# Design review: a minibinder against a bacterial DUF4402 domain-containing protein

The target is a bacterial DUF4402 domain-containing protein.

Target sequence: MLSFFAVVLSGLLWWAGTPARAAFAPTVALIPVSGIVTGQPESVKFSGQAQVSSELVLDTSKFNLPPAVILTFDLSGVSGTGSSSGAKYVAGGNGTNVYRRLVSADTVEITFPFTRGTTMSVSSAGLSSVRSGVVTFALSFDTNTGAITSGTANIAGPAFPY

Starting binder sequence: DEEEKKKYIEFLEELEEKLYEGYKEFSEIRKEVMKFLKKYFSENPEEDREVKKYEDEFFSIEFKFYLIYKKLEDLIEFIENQ

In silico complex, binder last:
């Protein structure tokens, strides 16, 4: 039964702006990113900023799980330049979610596609011109709030460059 | 009607129970695998990094069980409020 009592309790929590709810709102960090993906047809030097959001999840006791964060990565602020051609490259794969235990420091690897041009290439042949890179994030967290307090990010090629 | 609504909710609650049993089985397997990995790789720092990767991946899987459970709870609440 959705009672008047339940509605009033929800309103009180909302009105108070309870620190728990405010502390659990997603937080966003801009993490500078740099690095080079070597390979054919040319090496690509990436730079820019990644947007990383962190959402603290505390309601895990039913499953006997520790506090966790949902990390969401957005690489739209990252672009590349071809070392031979000077051509622009764009990164894709935005919106990747990663689920981690909340710890003070964590390292997360994200594989991302990239293509030459100003937008992700779309063709009937599919992904024949799309290459891959790996960004490695080293992130620090406030273990009380899940907020990202600092971070670095480096881009390199995958272990198998084909 | 209210009878069909009750039947839908009971079905979803049975799915929640099966989900939780699946989670418990996975959690026991994860514990055994992690115990084995820690013993097998106990003295190598590079292998400690690999062990951590397995632990992180298993945690991600366990957390997905919880997320599915939360979605089932949301669906039940939606049906109750129809």
């Amino acid at each position: 039964m959705l009672s008047f009592f339940a509605v009033v309790l929800s309103g009180l929590l909302w009105w108070a702006g309870t620190p728990a709810r405010a502390a659990f709102a997603p937080t966003v960090a801009l993490i500078p990113v740099s690095g080079i993906v070597t390979g054919q047809p040319e090496s690509v030097k990436f730079s820019g900023q990644a947007q990383v959001s962190s959402e603290l999840v505390l309601d895990t006791s039913k499953f006997n799980l520790p506090p966790a964060v949902i990390l969401t990565f957005d690489l739209s602020g990252v672009s590349g330049t071809g070392s031979s051609s000077g051509a622009k490259y764009v990164a894709g794969g935005n919106g990747t979610n990663v689920y981690r235990r909340l710890v003070s420091a964590d390292t997360v690897e994200i594989t991302f596609p990239f293509t030459r041009g100003t937008t992700m290439s779309v063709s009937s042949a599919g992904l024949s011109s799309v290459r891959s890179g790996v960004v490695t994030f080293a992130l620090s967290f406030d273990t009380n709030t899940g907020a990202i307090t600092s971070g670095t990010a480096n881009i390199a090629g995958p272990a198998f460059p084909y | 009607d209210e009878e069909e609504k009750k039947k839908y909710i009971e079905f979803l609650e049975e799915l929640e129970e099966k989900l939780y049993e699946g989670y418990k089985e996975f959690s026991e397997i994860r514990k055994e695998v992690m115990k084995f990995l820690k013993k097998y790789f106990s003295e190598n720092p590079e292998e400690d990094r690999e062990v951590k990767k397995y632990e992180d991946e298993f945690f991600s899987i366990e957390f997905k069980f919880y997320l599915i459970y939360k979605k089932l709870e949301d669906l039940i609440e939606f049906i109750e409020n129809q």

Every structure and binding outcome described here comes from computation rather than from experiment.

## Around the target's Phe63 and Tyr99

Trial 1 makes the replacement Y23V in the binder's first helix, where Tyr23 rests against the target's Phe63 and hydrogen-bonds to its backbone. Engineered into the starting design, Y23V greatly loosens predicted binding. The variant cannot be placed reliably on the target, so its contacts are unknown. Valine is probably too short to cover the surface that the ring reaches, and its branching suits a helix poorly. The starting design remains the current lead.

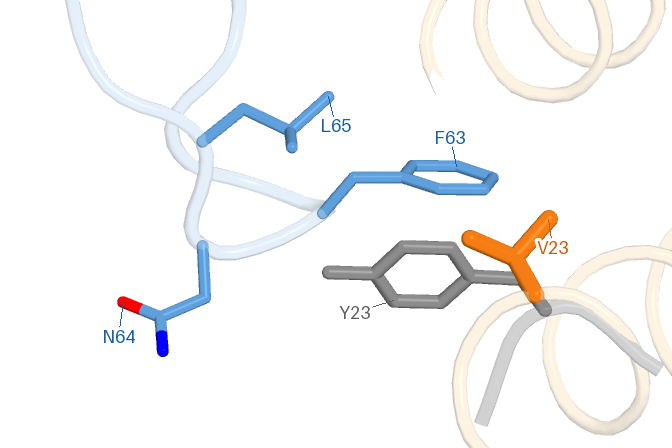
Y23V is shown near the target's Phe63, Asn64 and Leu65, with the old side chain in gray, the new one in orange and target residues in blue. Only one of the repeated predictions is pictured each time, with dashes for its possible hydrogen bonds; the text goes by what most predictions agree on, which may be fewer bonds.

Trial 2 applies F63T to the binder's own Phe63, which extends from the second helix onto the target's Val57, Ala68, Ile70 and Tyr99. Swap in F63T and the binder is predicted to bind much like the current lead, which stays in place. Threonine keeps only the Tyr99 contact, but the binder shifts. Its Lys53 pairs with target Glu109, its Tyr66 bonds to the backbone of target Leu58 and its Leu67 reaches target Val57, while its Asp56 loses a salt bridge to target Arg101. The gains may offset the missing ring.

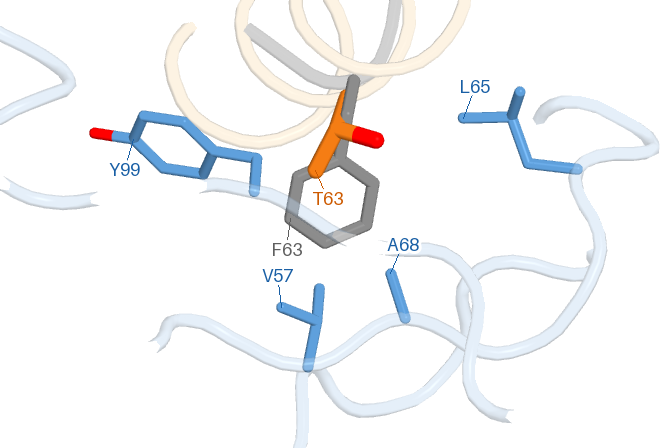
F63T is shown with the target's Val57, Leu65, Ala68 and Tyr99.

Trial 3, Y23A+Y69R, changes the binder's Tyr23, on target Phe63, and its Tyr69, which lies against target Lys62 and Phe63. Introducing the pair is expected to lower binding, and it is dropped. Ala23 only grazes target Asn64, while Arg69 still meets Phe63. The binder moves, gaining contacts with target Leu65 and Lys62, but its Tyr20 leaves target Phe63 and other packing is lost. Thinner aromatic cover around that ring is a plausible cause, though the two replacements cannot be judged separately.

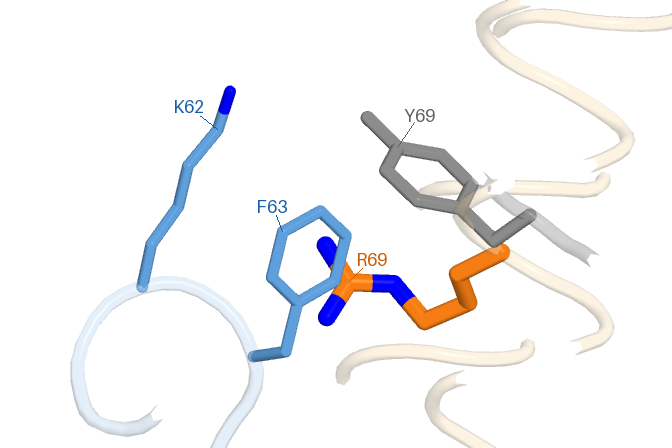
Y69R is shown beside the target's Lys62 and Phe63.

## The arginine patch and the binder's C-terminus

Trial 4 is D56L+K64Q, both in the second helix. The binder's Asp56 forms salt bridges with target Arg100 and Arg101, and its Lys64 leans on target Tyr99. Under D56L+K64Q, computed affinity goes down sharply, so the current lead stands. No dependable model of the complex emerges. Leucine cannot balance the arginines' charge, which makes the loss of the aspartate a natural suspect, but K64Q may contribute.

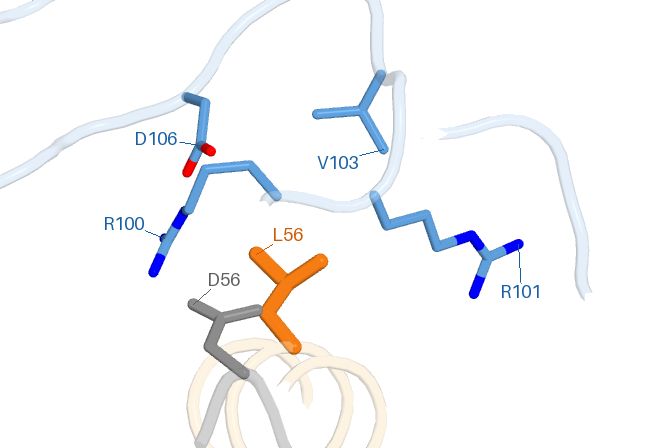
D56L is shown with the target's Arg100, Arg101, Val103 and Asp106.

Trial 5 places N81M near the binder's C-terminus, where Asn81 has no lasting contact with the target. The predicted status of N81M is affinity retained, and it is not carried forward. Methionine finds no steady partner either, as might be expected away from the interface.

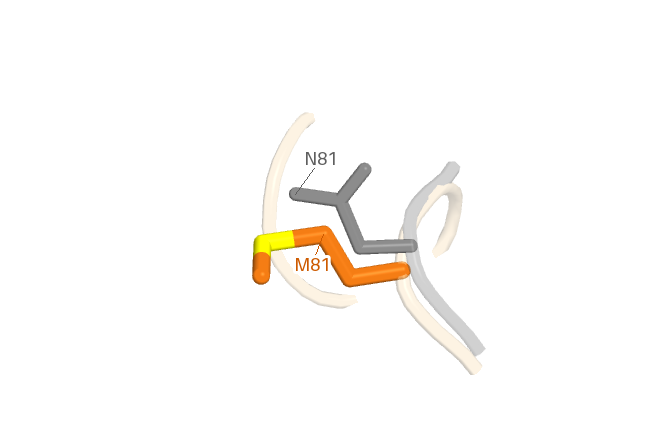
N81M is shown, with no target residue close enough to be drawn.

## The target's segment from Val57 to Leu65

Trial 6 makes E62N in the second helix, where the binder's Glu62 only brushes target Leu65. Engineered into the current lead, E62N loosens modelled binding and is set aside. The variant's position on the target is uncertain, and so slight an original contact does not explain the loss. One possibility is that asparagine, a poorer helix former than glutamate, unsettles this turn.

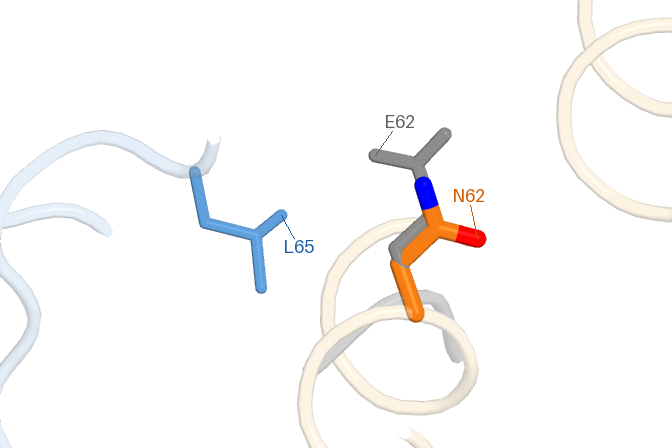
E62N is shown next to the target's Leu65.

Trial 7 combines Y20F+Y69L, one replacement in each helix. Both binder tyrosines touch target Phe63, and Tyr69 also touches target Lys62. Swap in Y20F+Y69L and the design ends up a far weaker binder in the prediction, so neither is kept. There is no trustworthy complex to inspect. Position 20 loses only a hydroxyl whereas position 69 loses a whole ring, which suggests Y69L as the larger disturbance without establishing it.

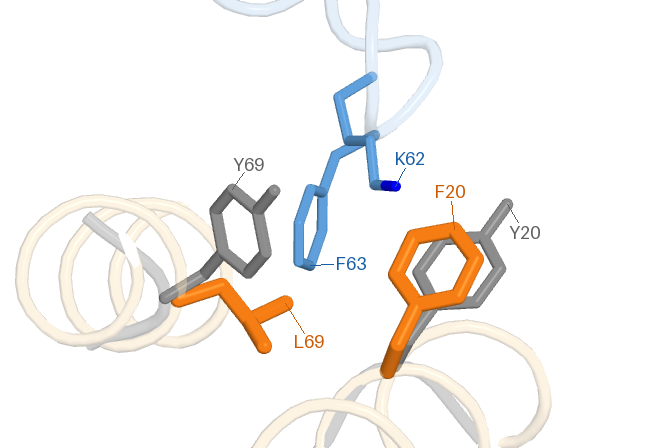
Y20F+Y69L is shown around the target's Lys62 and Phe63.

Trial 8 tests Y66V in the second helix. The binder's Tyr66 spreads across target Val57, Asp59, Thr60, Phe63 and Leu65, and hydrogen-bonds to the Asp59 backbone. Introducing Y66V is predicted to lower binding, leaving the starting design as the current lead. The model settles on no clear arrangement. A short side chain that branches next to the backbone probably fills this broad site poorly.

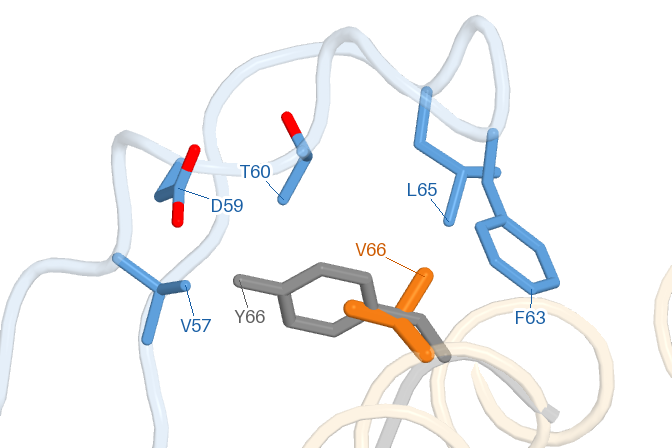
Y66V is shown with the target's Val57, Asp59, Thr60, Phe63 and Leu65.

Trial 9, F63M+Y66L, replaces that same tyrosine along with the binder's Phe63, the ring lying on target Val57, Ala68, Ile70 and Tyr99. Under F63M+Y66L, predicted affinity goes up, and this variant becomes the current lead. Met63 contacts target Val57, Thr60, Ala68 and Tyr99, while Leu66 contacts target Thr60, Phe63 and Leu65. The binder also gains a salt bridge from Arg49 to target Glu109 and a hydrogen bond from Lys70 to the backbone of target Leu58. Flexible methionine and leucine, which is longer and better in helices than valine, may fit well together. The credit belongs to the pair.

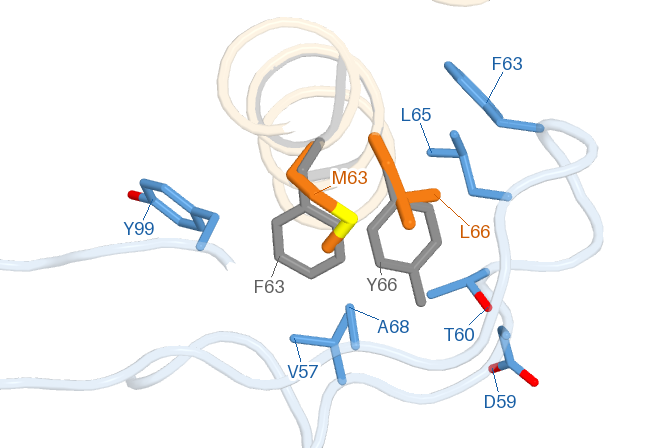
F63M+Y66L is shown with the target's Val57, Asp59, Thr60, Phe63, Leu65, Ala68 and Tyr99.

Trial 10 is L66Y+L75Q. The binder's Leu66 sits on target Thr60, Phe63 and Leu65, and its Leu75 touches Gly11 near the target's N-terminus. The computed status of this pair is affinity roughly retained, so the current lead keeps both leucines. In a shifted complex, Tyr66 meets target Val57, Asp59, Thr60 and Phe63 and bonds to the Leu58 and Asp59 backbone. Gln75 has no stable partner, and the binder loses its packing on target Phe4 and its Arg49 salt bridge. Alongside Met63, position 66 appears to accept either tyrosine or leucine, although L75Q could mask a difference.

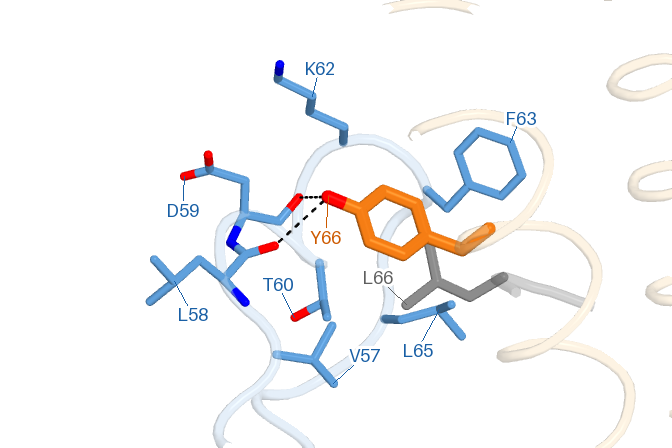
L66Y is shown among target residues including Val57, Leu58, Asp59, Thr60 and Phe63.

Trial 11 makes Y23F at the binder tyrosine that both touches target Phe63 and bonds to its backbone. Engineered into the current lead, Y23F tightens predicted binding and is carried forward. Phe23 gives up the hydrogen bond but lies against target Leu65 as well as Phe63, while outlying contacts with target Phe4 and Gly11 disappear. Together with the valine and alanine variants, this suggests that the ring is what matters here and that the hydroxyl is dispensable.

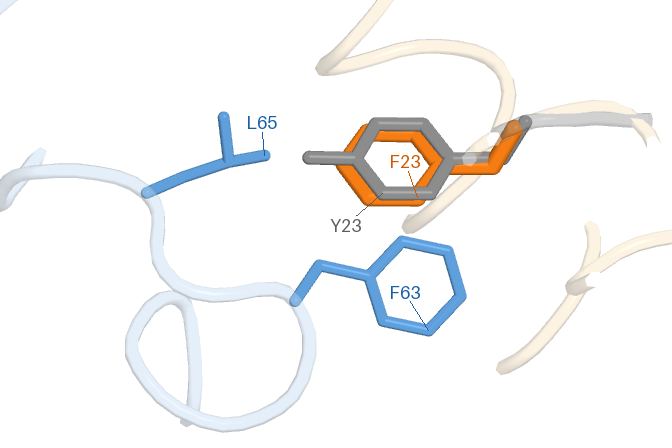
Y23F is shown against the target's Phe63 and Leu65.

Trial 12, L66E+E73R, alters the binder's Leu66, on target Thr60, Phe63 and Leu65, and its Glu73, which has no persistent target contact. Swap in L66E+E73R and the result is a weaker predicted binder, which is discarded. Glu66 keeps Thr60 and Phe63 and bonds to the latter's backbone, but loses Leu65, and Arg73 engages nothing steadily. The binder repositions, bringing other side chains onto target Phe63 and Leu65. Placing a charge among nonpolar residues probably costs more than the hydrogen bond returns, though an effect of E73R cannot be excluded.

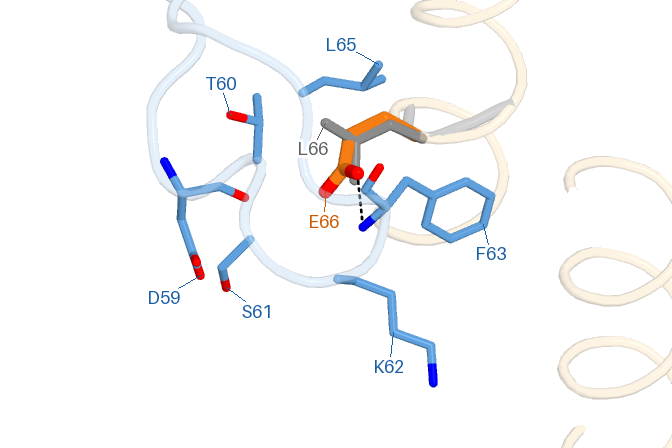
L66E is shown among target residues including Asp59, Thr60, Phe63 and Leu65.

## The Val98 to Arg101 strand and the Leu65 loop

Trial 13 applies F59D in the second helix, where the binder's Phe59 nestles among target Pro66, Ala68, Tyr99, Arg100 and Arg101. Introducing F59D is expected to lower binding, so Phe59 stays. Asp59 touches only Arg101. The binder slides, making new first-helix contacts with target Lys62 and Phe63 but losing others, including the salt bridge from Asp56 to target Arg101. Despite the nearby arginines, this site seems to need a broad nonpolar surface more than another negative charge.

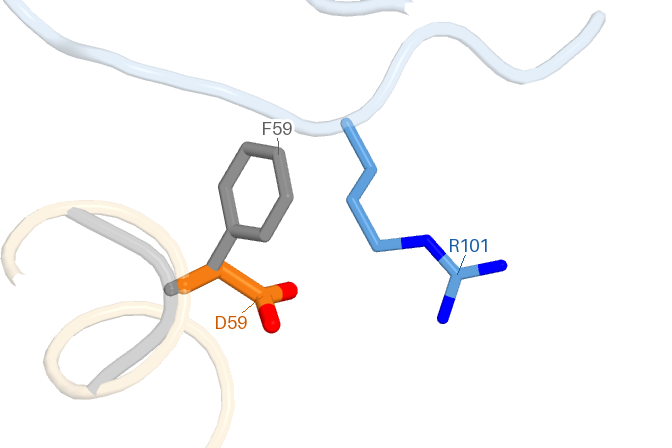
F59D is shown beside the target's Arg101.

Trial 14 tests L67M, farther along the same helix, where the binder's Leu67 contacts target Ile70 and Tyr99. Under L67M, modelled affinity goes up, and the replacement joins the current lead. Met67 touches only Tyr99. The binder also loses the Asp56 bridge to target Arg101, Ser60 packing on Tyr99 and Tyr69 packing on target Lys62. These contacts do not account for the gain, although methionine may adapt more comfortably to the tyrosine ring.

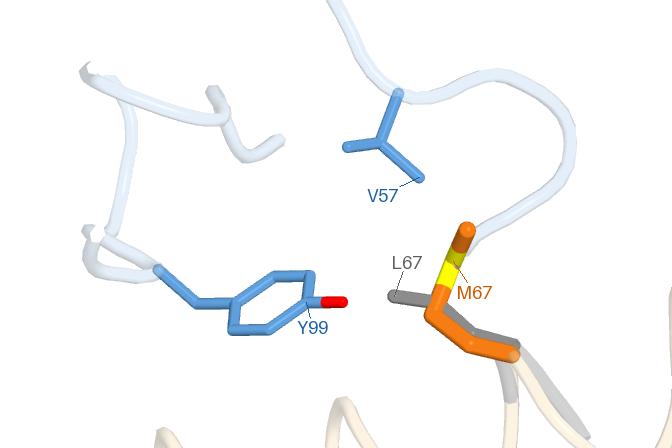
L67M is shown with the target's Val57 and Tyr99.

Trial 15 is E55D+S60N. In the current lead, the binder's Glu55 makes only glancing contact with target Arg101, as does its Ser60 with target Tyr99. The predicted status of E55D+S60N is affinity improved, and both are adopted. Asp55 forms a salt bridge with Arg101, while Asn60 lies against target Val98 and Tyr99 and hydrogen-bonds to the Tyr99 backbone. The shorter acid may position its charge better, and the amide may reach the strand more easily than serine does. Either or both could be responsible.

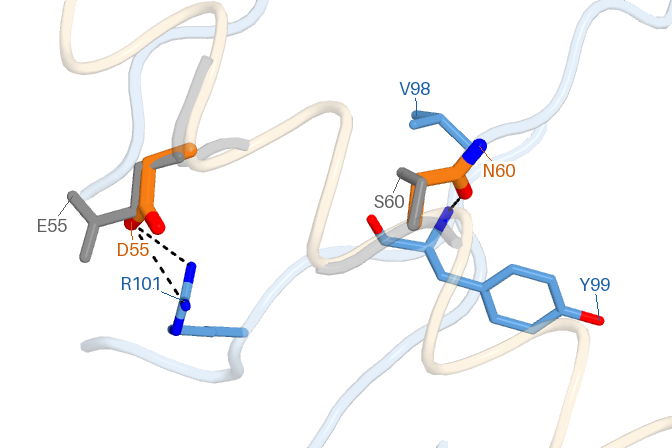
E55D+S60N is shown along the target's Val98, Tyr99 and Arg101.

Trial 16 makes E62M at the binder's Glu62, which now rests on target Leu65. Engineered into the current lead, E62M roughly preserves predicted binding and is not adopted. Met62 keeps the Leu65 contact, and a shift brings the binder's Lys64 onto target Ala16 and its Ile68 onto target Leu12 and Ala16. Since glutamate and methionine both serve where asparagine does not, length and helix preference may matter more here than charge.

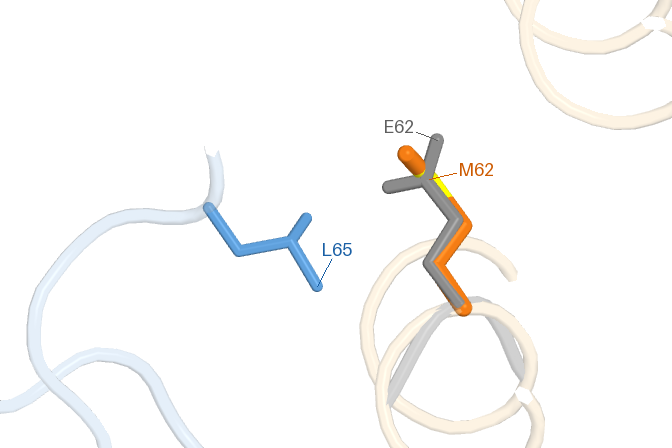
E62M is shown next to the target's Leu65.

## The interface as a whole

The best design overall comes from trial 15 and carries Y23F+E55D+S60N+F63M+Y66L+L67M. It is predicted to bind far better than the starting design, and its interface is modelled with confidence.

Final binder sequence: DEEEKKKYIEFLEELEEKLYEGFKEFSEIRKEVMKFLKKYFSENPEEDREVKKYDDEFFNIEMKFLMIYKKLEDLIEFIENQ

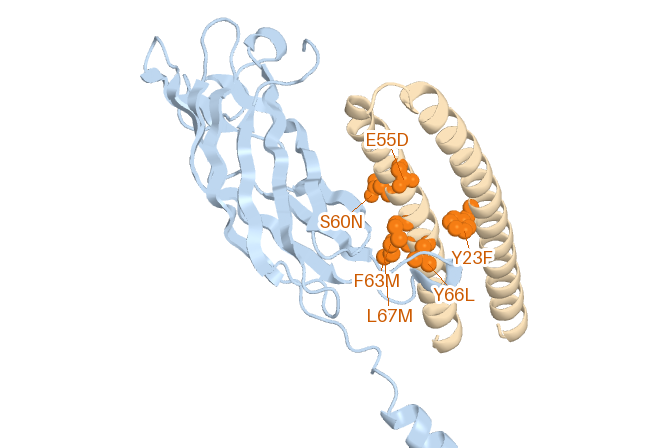
The whole final complex is shown with the target in pale blue, the binder in pale orange and the side chains that differ from the start as orange spheres.

Around the target's Phe63 and Leu65, the predictions favor large, mostly nonpolar side chains. The binder supplies Phe23, Tyr20 and Tyr69, with leucine or tyrosine at position 66 and a long, helix-friendly residue at 62. Toward the target's Ala68 and Tyr99, they favor the binder's Phe59 and flexible methionines at 63 and 67. Along the strand from target Val98 to Arg101, they favor polar partners: Asn60 for the backbone, and Asp55 and Asp56 for the arginines, with Asp56 bridging both in the final model. The preferences at binder positions 20, 55, 56, 60 and 69, and for Met63 and Leu66, rest on paired replacements and are less certain.

The predictions disfavor small side chains at binder position 23, valine at 66, asparagine at 62 and aspartate at 59. On paired evidence, they also argue against glutamate at 66, removing the acid at 56 and giving up the ring at 69. In these models, acids serve best beside the target's arginines, provided they do not displace the nonpolar side chains that fill the middle of the interface.